The starting design was a 67-residue minibinder of two helices, laid against a bacterial large polyvalent protein-associated domain-containing protein. All structures and outcomes described here were computed from modelled interfaces, and none was measured.

Target sequence: MDEDIFGKKDNSFNYQMLSRLKQDCNYFLGNGNRSERSLWAGSVDGQIAEMKSLWEQFSEDEKPEWLTYEEILDYEKKMKQDELKEEDK

Starting binder sequence: QRSPAEERRELRDELAYLRFQLRFLRADFRRWLRSGGGSPTIARQYIRMIRILERKIRRVQRLLAQQ

Predicted structure:
């Protein structure tokens, strides 16, 4: 059962990793000024793909309360909105 | 749009952010080890993540030095 890192008390690592991915998105949208360099995955597409993949690996009753799939889609939408940045001085 | 001073400020903020993340990651790894650890795969992932953050920090430091 330890081939699956979700199969023991190691959910803590996976929750921490997902939280870290989310925090990088918050930074990108805030003080990070949409810099892809600060994202864990190095790009918006990569970051969203990793968040979706990790989130989907949790069983339904183990999904984190602090991050829904809809919120990941909202991050994707906001992080891909180039028009909102052109007036930010 | 950004002035050179604003760009330098943003790089310093990014450096602080990355250092904060590295400090948390190292603390998380130590806590995981103290709780028994037990997975070489997870240990390798922590070590890889730490090395990635260290590389990102060095990159930001180099960009600041070019300013």
């Amino acid at each position: 059962m330890d081939e699956d890192i979700f199969g023991k008390k190691d959910n803590s690592f996976n929750y921490q990793m997902l939280s870290r991915l989310k925090q990088d998105c918050n930074y990108f949208l805030g003080n990070g000024n949409r810099s892809e360099r600060s994202l864990w995955a190095g790009s918006v597409d990569g970051q969203i793909a990793e968040m979706k993949s990790l989130w989907e690996q949790f069983s339904e009753d183990e999904k984190p309360e602090w991050l829904t799939y809809e919120e990941i889609l909202d991050y994707e939408k906001k992080m891909k909105q180039d028009e909102l940045k052109e007036e930010d001085k | 749009q950004r002035s050179p001073a604003e760009e330098r400020r943003e790089l310093r903020d990014e450096l602080a952010y990355l250092r904060f993340q590295l400090r948390f990651l190292r603390a998380d790894f130590r806590r995981w080890l103290r709780s028994g650890g037990g997975s070489p795969t997870i240990a390798r992932q922590y070590i890889r993540m730490i090395r990635i953050l260290e590389r990102k920090i060095r990159r930001v430091q180099r960009l600041l030095a070019q300013q």

The binder's first helix made mostly polar contacts. Its Glu10 met target Asn33, Glu14 paired with target Arg37, Tyr17 lay against target Asp24 and Tyr27, and Gln21 and Asp28 both reached target Arg20. The second helix was more hydrophobic, with Ile42, Gln45, Tyr46, Met49, Ile52 and Leu53 covering a patch that included target Phe13, Met17 and Trp40. Further along, the binder's Lys56 hydrogen-bonded to the target's backbone.

Each trial was compared with the parent, meaning the best design up to that point. Residues belong to the binder unless marked as the target's.

## Trial 1: Q21D

Q21D was predicted to underperform the parent by a wide margin. Gln21, in the first helix, had hydrogen-bonded to target Arg20, but the variant could not be placed reliably on the target. Although aspartate can pair with arginine, target Asp24 was also nearby, so charge repulsion may have been responsible.

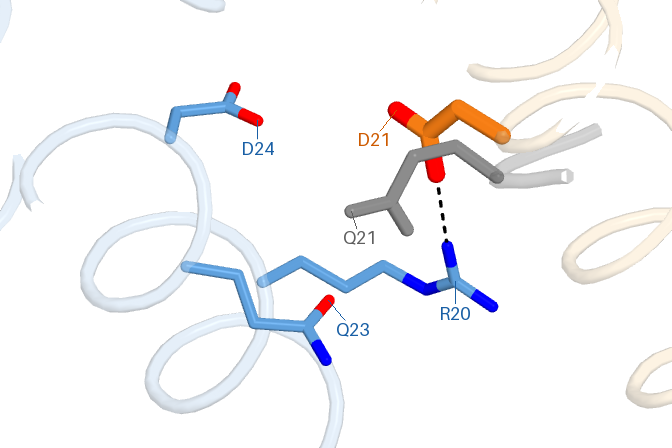
Q21D beside target Arg20, Gln23 and Asp24, with the old side chain gray, the new one orange and target residues blue. In every panel, a dashed line is a polar contact in that particular model; the text follows the consensus of the predictions, so the two can differ.

## Trial 2: Y17F

Y17F seemed to hurt predicted binding severely. Tyr17 had rested against target Asp24 and Tyr27 while hydrogen-bonding to the Asp24 side chain and the backbone of target Gln23 and Asp24. With phenylalanine, no dependable binding arrangement emerged. The two residues differ only by a hydroxyl, which suggested that this group anchored the first helix.

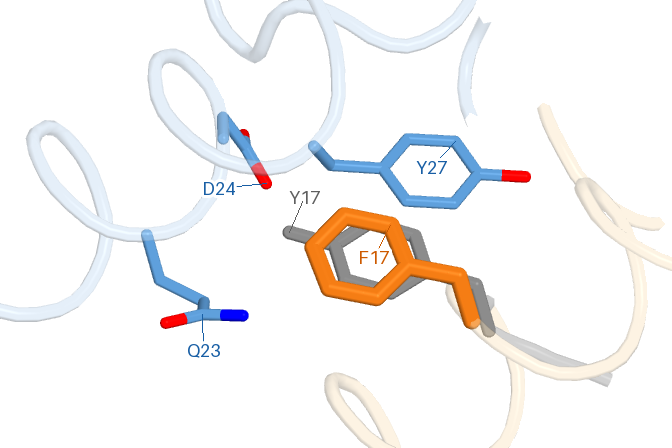
Y17F laid onto the parent's pose, with target Gln23, Asp24 and Tyr27.

## Trial 3: E14A+K56L

With E14A+K56L, modelled binding suffered heavily. Glu14 had formed a salt bridge with target Arg37, and Lys56 had hydrogen-bonded to the backbone of target Arg37 and Leu39. Neither new side chain could supply such bonds, and the binder's position became uncertain. Either substitution, or both, could have caused the loss.

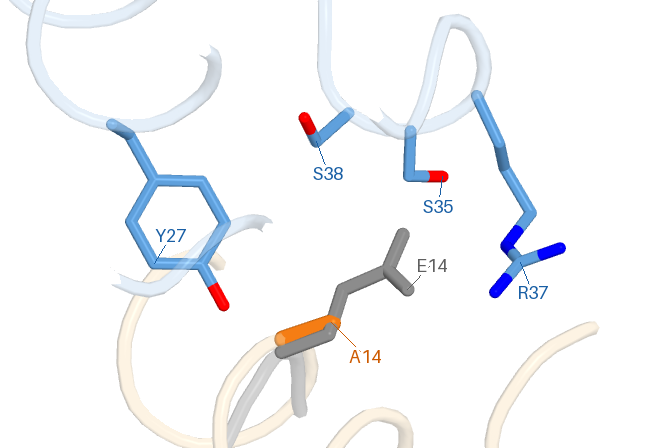
E14A laid onto the parent's pose, with target Tyr27, Ser35, Arg37 and Ser38.

## Trial 4: Q21N+I50V

Relative to the parent, Q21N+I50V strengthened the predicted association, and both substitutions were carried forward. Asn21 gave up glutamine's hydrogen bond to target Arg20 and only grazed target Gln23 and Asp24. Position 50, in the second helix, had no consistent contact before or after. The contacts did not explain the gain, nor could it be assigned to one substitution. Still, asparagine is about the size of aspartate, which pointed to charge as the likelier problem in trial 1.

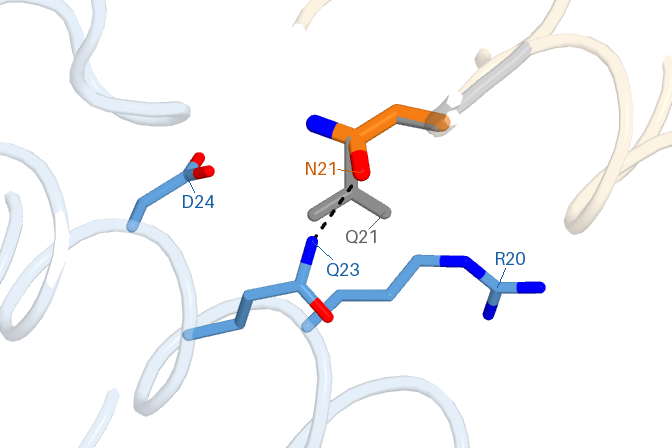
Q21N with target Arg20, Gln23 and Asp24.

## Trial 5: Y46F

Were the binder to take on Y46F, the expected result would be a loss of binding. Phe46 kept the contact with target Phe13 but lacked tyrosine's hydrogen bond to target Gln16, and Tyr17 also lost its packing against target Gln23. The hydroxyl appeared useful here, though less critical than at position 17.

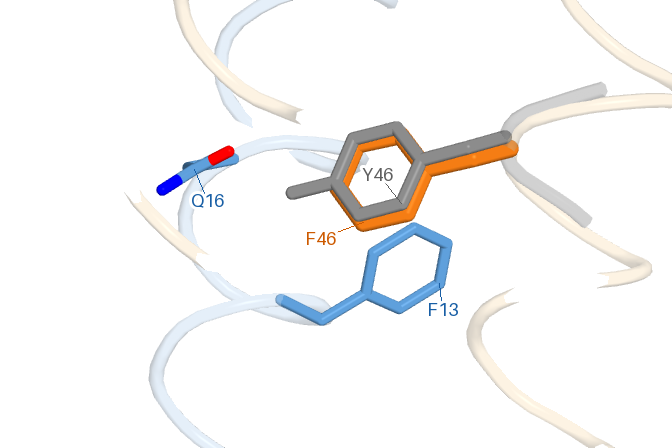
Y46F with target Phe13 and Gln16.

## Trial 6: D28F+V60I

As a result of D28F+V60I, much predicted affinity was lost. Asp28 had touched target Gln16 and formed a salt bridge with target Arg20, while Val60 had only brushed target Arg37. The variant found no convincing placement. Removing the charge pair was a plausible cause, but the extra bulk at position 60 could also have contributed.

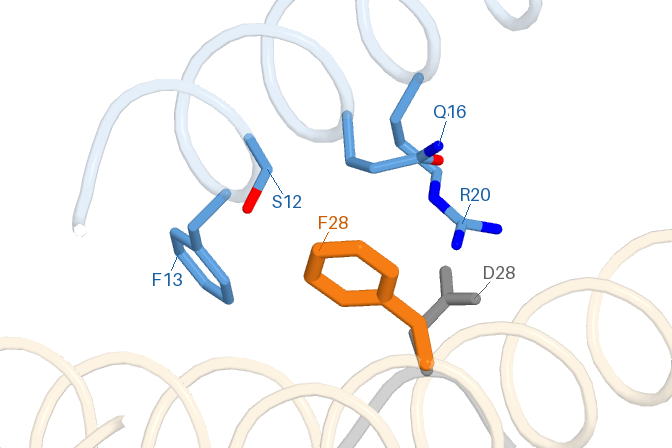
D28F with target Ser12, Phe13, Gln16 and Arg20.

## Trial 7: W32Y+L53W

W32Y+L53W fell far short of the parent in the prediction. Trp32, in the first helix, had been in slight contact with target Asp10, and Leu53, in the second, had leaned on target Trp40. The new complex was too uncertain to interpret. A tryptophan at position 53 may have crowded the interface, although its effect was not isolated.

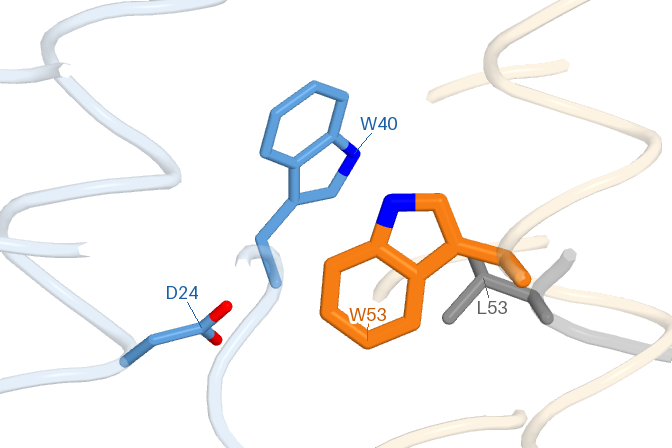
L53W with target Asp24 and Trp40.

## Trial 8: Y17T+D28S

Y17T+D28S appeared to do great harm to computed binding. Threonine and serine both carry hydroxyls, but threonine was probably too short to reach Tyr17's partners around target Asp24, and serine lacked the charge that had paired Asp28 with target Arg20. No reliable complex was modelled, and the two effects could not be separated.

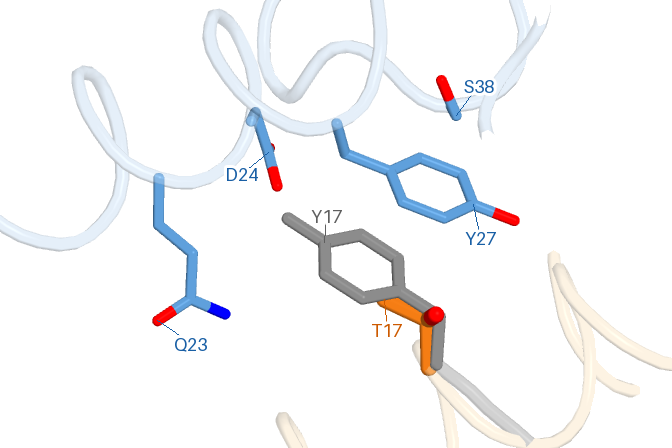
Y17T laid onto the parent's pose, with target Gln23, Asp24, Tyr27 and Ser38.

## Trial 9: Y17F

When Y17F was tried in the parent carrying Asn21 and Val50, predicted binding suffered greatly. Tyr17 had been hydrogen-bonded to target Gln23 and Asp24, and without its hydroxyl the binder again had no well-defined position. The substitutions from trial 4 evidently did not compensate.

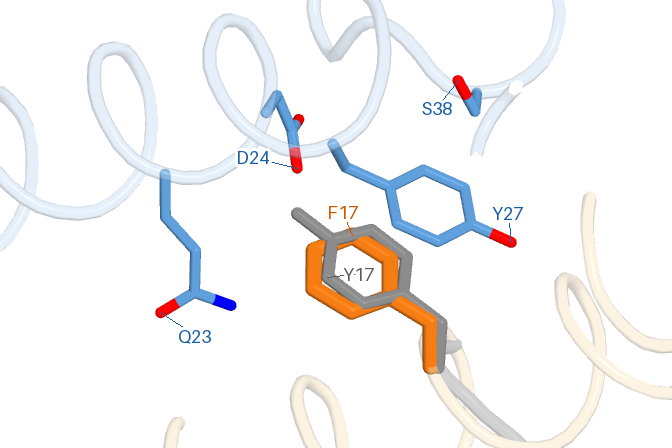
Y17F laid onto the parent's pose, with target Gln23, Asp24, Tyr27 and Ser38.

## Trial 10: D28F

D28F alone weakened the modelled association relative to the parent. Phe28 still lay against target Gln16, but the salt bridge to target Arg20 was gone. Asn21 gained a hydrogen bond and packing with that arginine, apparently an incomplete replacement. The loss was smaller than in trial 6, suggesting that V60I had added to the damage there.

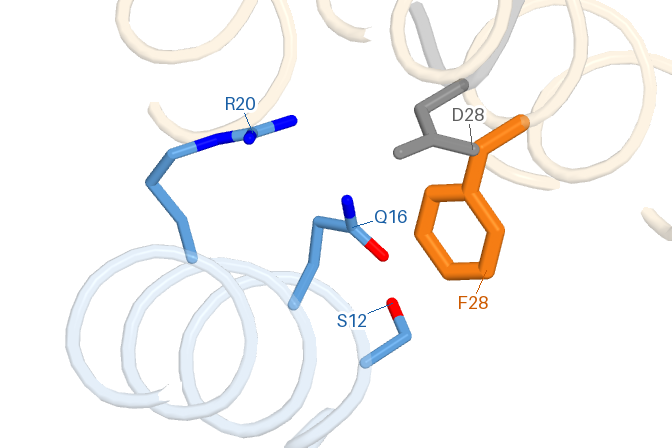
D28F with target Ser12, Gln16 and Arg20.

## Trial 11: Y17L

Adopting Y17L would be expected to bring a large loss of binding. Leucine offered neither the ring that had lain against target Tyr27 nor the hydroxyl for target Asp24, and the variant could not be positioned with any certainty. Hydrophobic bulk alone did not seem to satisfy this site.

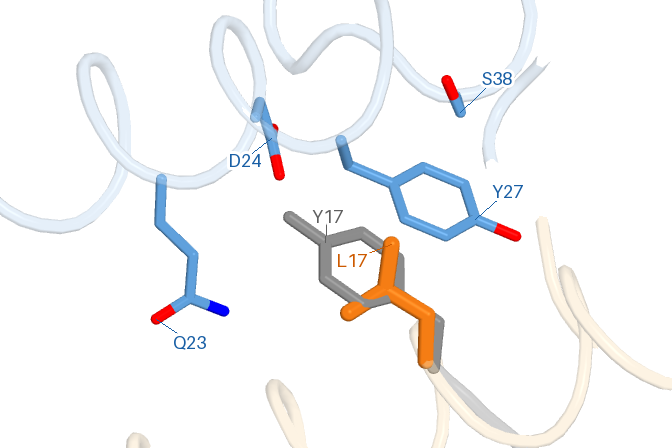
Y17L laid onto the parent's pose, with target Gln23, Asp24, Tyr27 and Ser38.

## Trial 12: K56R

K56R cost a great deal of predicted affinity. Lys56 had hydrogen-bonded to the backbone of target Arg37 and Leu39, whereas the arginine variant yielded no trustworthy complex. Since the positive charge was kept, shape was the likely issue: lysine's compact amino group may fit among backbone carbonyls where a broad, flat guanidinium cannot.

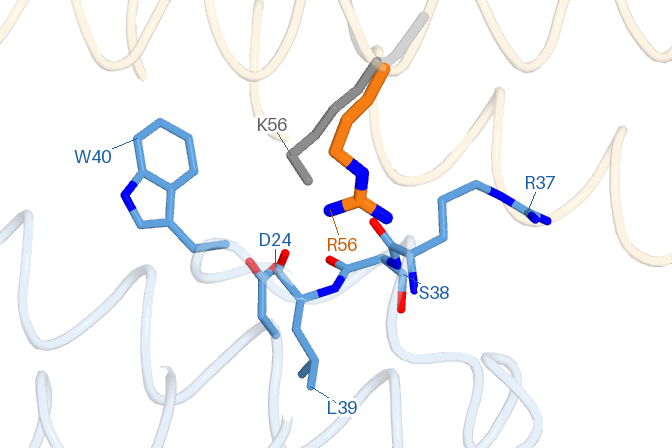
K56R laid onto the parent's pose, with target Asp24, Arg37, Ser38, Leu39 and Trp40.

## Trial 13: D28L

D28L was computed to underperform the parent badly. Like phenylalanine, leucine kept contact with target Gln16 and gave up the salt bridge, while Asn21 again engaged target Arg20. Both results suggested that this polar site preferred a carboxylate to a hydrophobic group. The contacts did not show why leucine fared worse than phenylalanine.

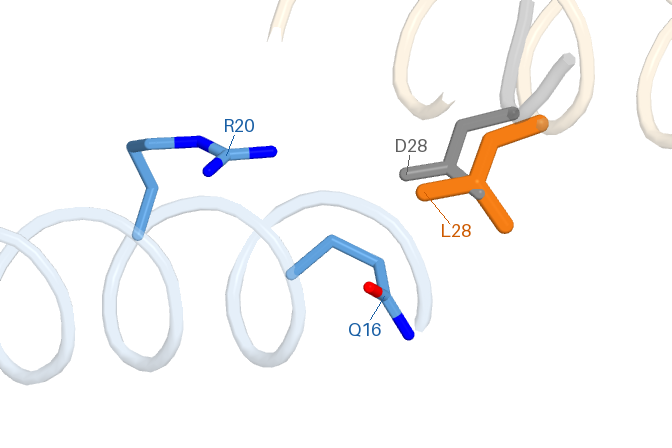
D28L with target Gln16 and Arg20.

## Trial 14: E10Q

E10Q seemed to help predicted binding, and it joined the parent. Gln10, early in the first helix, kept glutamate's hydrogen bond to target Asn33. Elsewhere, Lys56 exchanged its bond to the backbone of target Arg37 for one to that of target Trp40. A neutral amide may suit this loop because it can hydrogen-bond without the cost of partly burying a charge, though the contacts left the cause open.

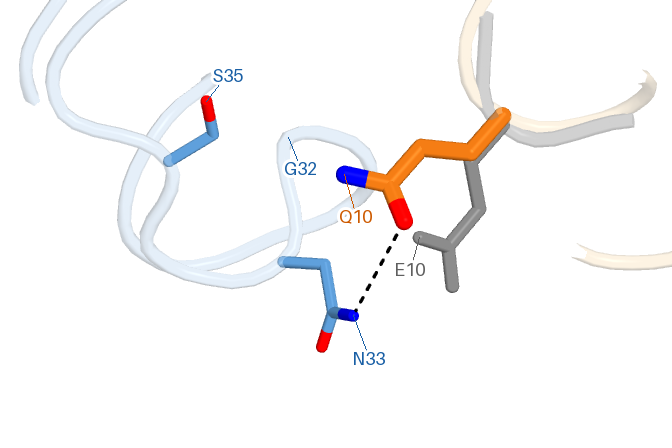
E10Q with target Gly32, Asn33 and Ser35.

## Trial 15: R2Q+Y17F

With R2Q+Y17F, computed binding declined sharply. Position 2, ahead of the first helix, only skimmed target Asn33 with either side chain. Phe17 remained against target Asp24 and Tyr27 but made none of tyrosine's hydrogen bonds, and Asn21 lost a hydrogen bond to target Gln23. Given trials 2 and 9, the missing hydroxyl was the probable cause.

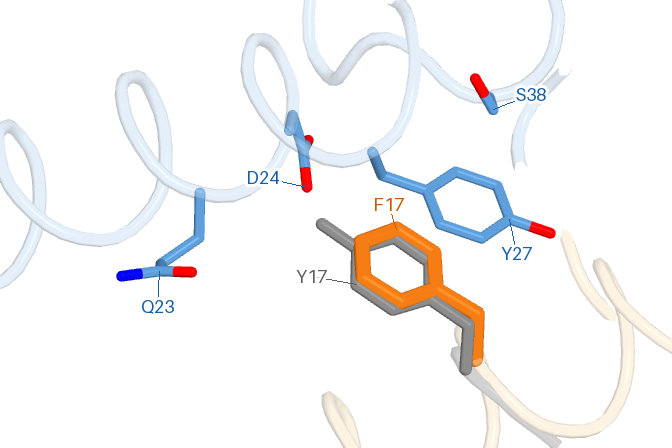
Y17F with target Gln23, Asp24, Tyr27 and Ser38.

## Trial 16: Q10I+Q45V

Compared with the parent, Q10I+Q45V greatly weakened the predicted association. Ile10 touched target Asn33 but could not hydrogen-bond to it, while Val45 kept Gln45's contact with target Phe13. Asp28 lost its packing against target Gln16, Lys56 switched back from the backbone of target Trp40 to that of Arg37, and Asp13 gained a backbone hydrogen bond with target Tyr27. The lost bond at position 10 may have mattered, as may placing β-branched residues in helices, but neither substitution was tested alone.

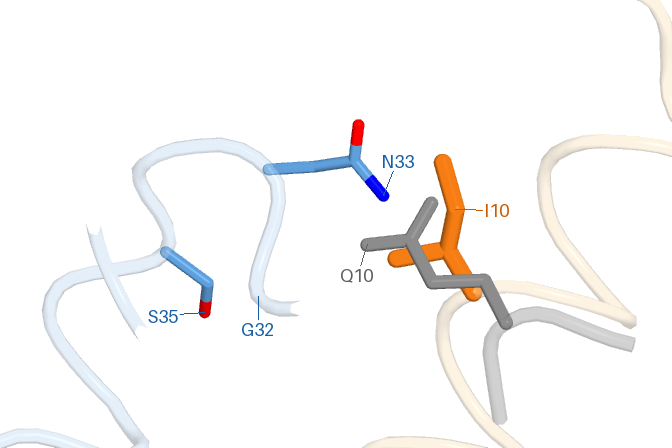
Q10I with target Gly32, Asn33 and Ser35.

## Trial 17: L53D

Taking on L53D gave an improvement in modelled binding, and it was carried forward. Leu53 had lain against target Trp40, whereas Asp53 formed a salt bridge with target Arg20. Asn21 also gained contact with that arginine and Asp28 a hydrogen bond to target Gln16, while Ile42 lost contact with target Phe13. Position 53 apparently sat where the hydrophobic patch met a positive charge, and pairing with that charge was worth more than the leucine's packing.

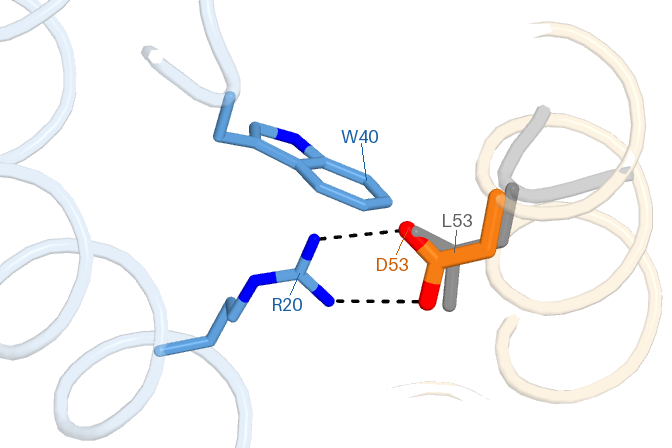
L53D with target Arg20 and Trp40.

## Trial 18: R9A

With R9A, predicted affinity was neither appreciably gained nor lost, and the parent kept Arg9. Neither side chain at this position in the first helix made a lasting contact with the target, which was consistent with the lack of effect.

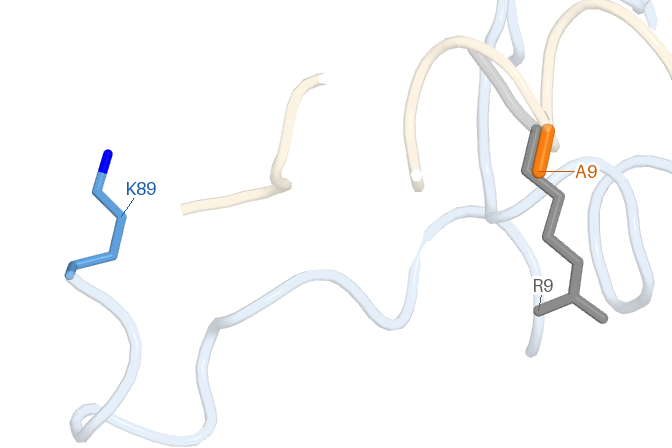
R9A with target Lys89.

## What the predictions favor

The best design was the one from trial 17. It carried E10Q+Q21N+I50V+L53D and was predicted to bind far better than the start, with a confidently modelled interface.

Final binder sequence: QRSPAEERRQLRDELAYLRFNLRFLRADFRRWLRSGGGSPTIARQYIRMVRIDERKIRRVQRLLAQQ

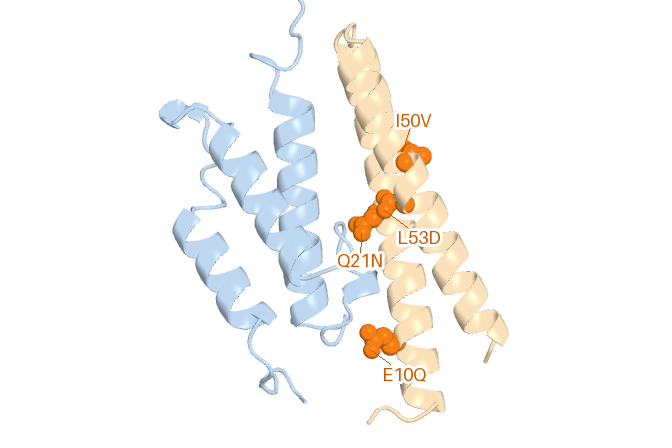
The final complex, with the target pale blue, the binder pale orange and the side chains that differ from the start as orange spheres.

The predictions favored two positions staying exactly as they were. Position 17 needed tyrosine, with its ring against target Tyr27 and its hydroxyl near target Asp24. Position 56 needed lysine, which in the final model bonded to the backbone of target Leu39 and Trp40.

Around target Gln16 and Arg20, they favored aspartates at positions 28 and 53. In the final model, Asp53 held the salt bridge to target Arg20 and Asp28 hydrogen-bonded to target Gln16. Neutral amides suited position 10, by then bonded to the backbone of target Gly32, and position 21, although Asn21 arrived only together with Val50.

Tyrosine was preferred to phenylalanine at position 46, beside target Phe13. Met49 and Ile52 covered target Trp40, and Glu14 paired with target Arg37, but none of these three was tested individually.

The changes to avoid were removing either tyrosine hydroxyl, or placing aspartate at 21, a hydrophobic residue at 28 or arginine at 56. Overall, the predictions favored keeping the cover over the target's aromatic patch and surrounding it with polar groups matched to their partners in reach and charge.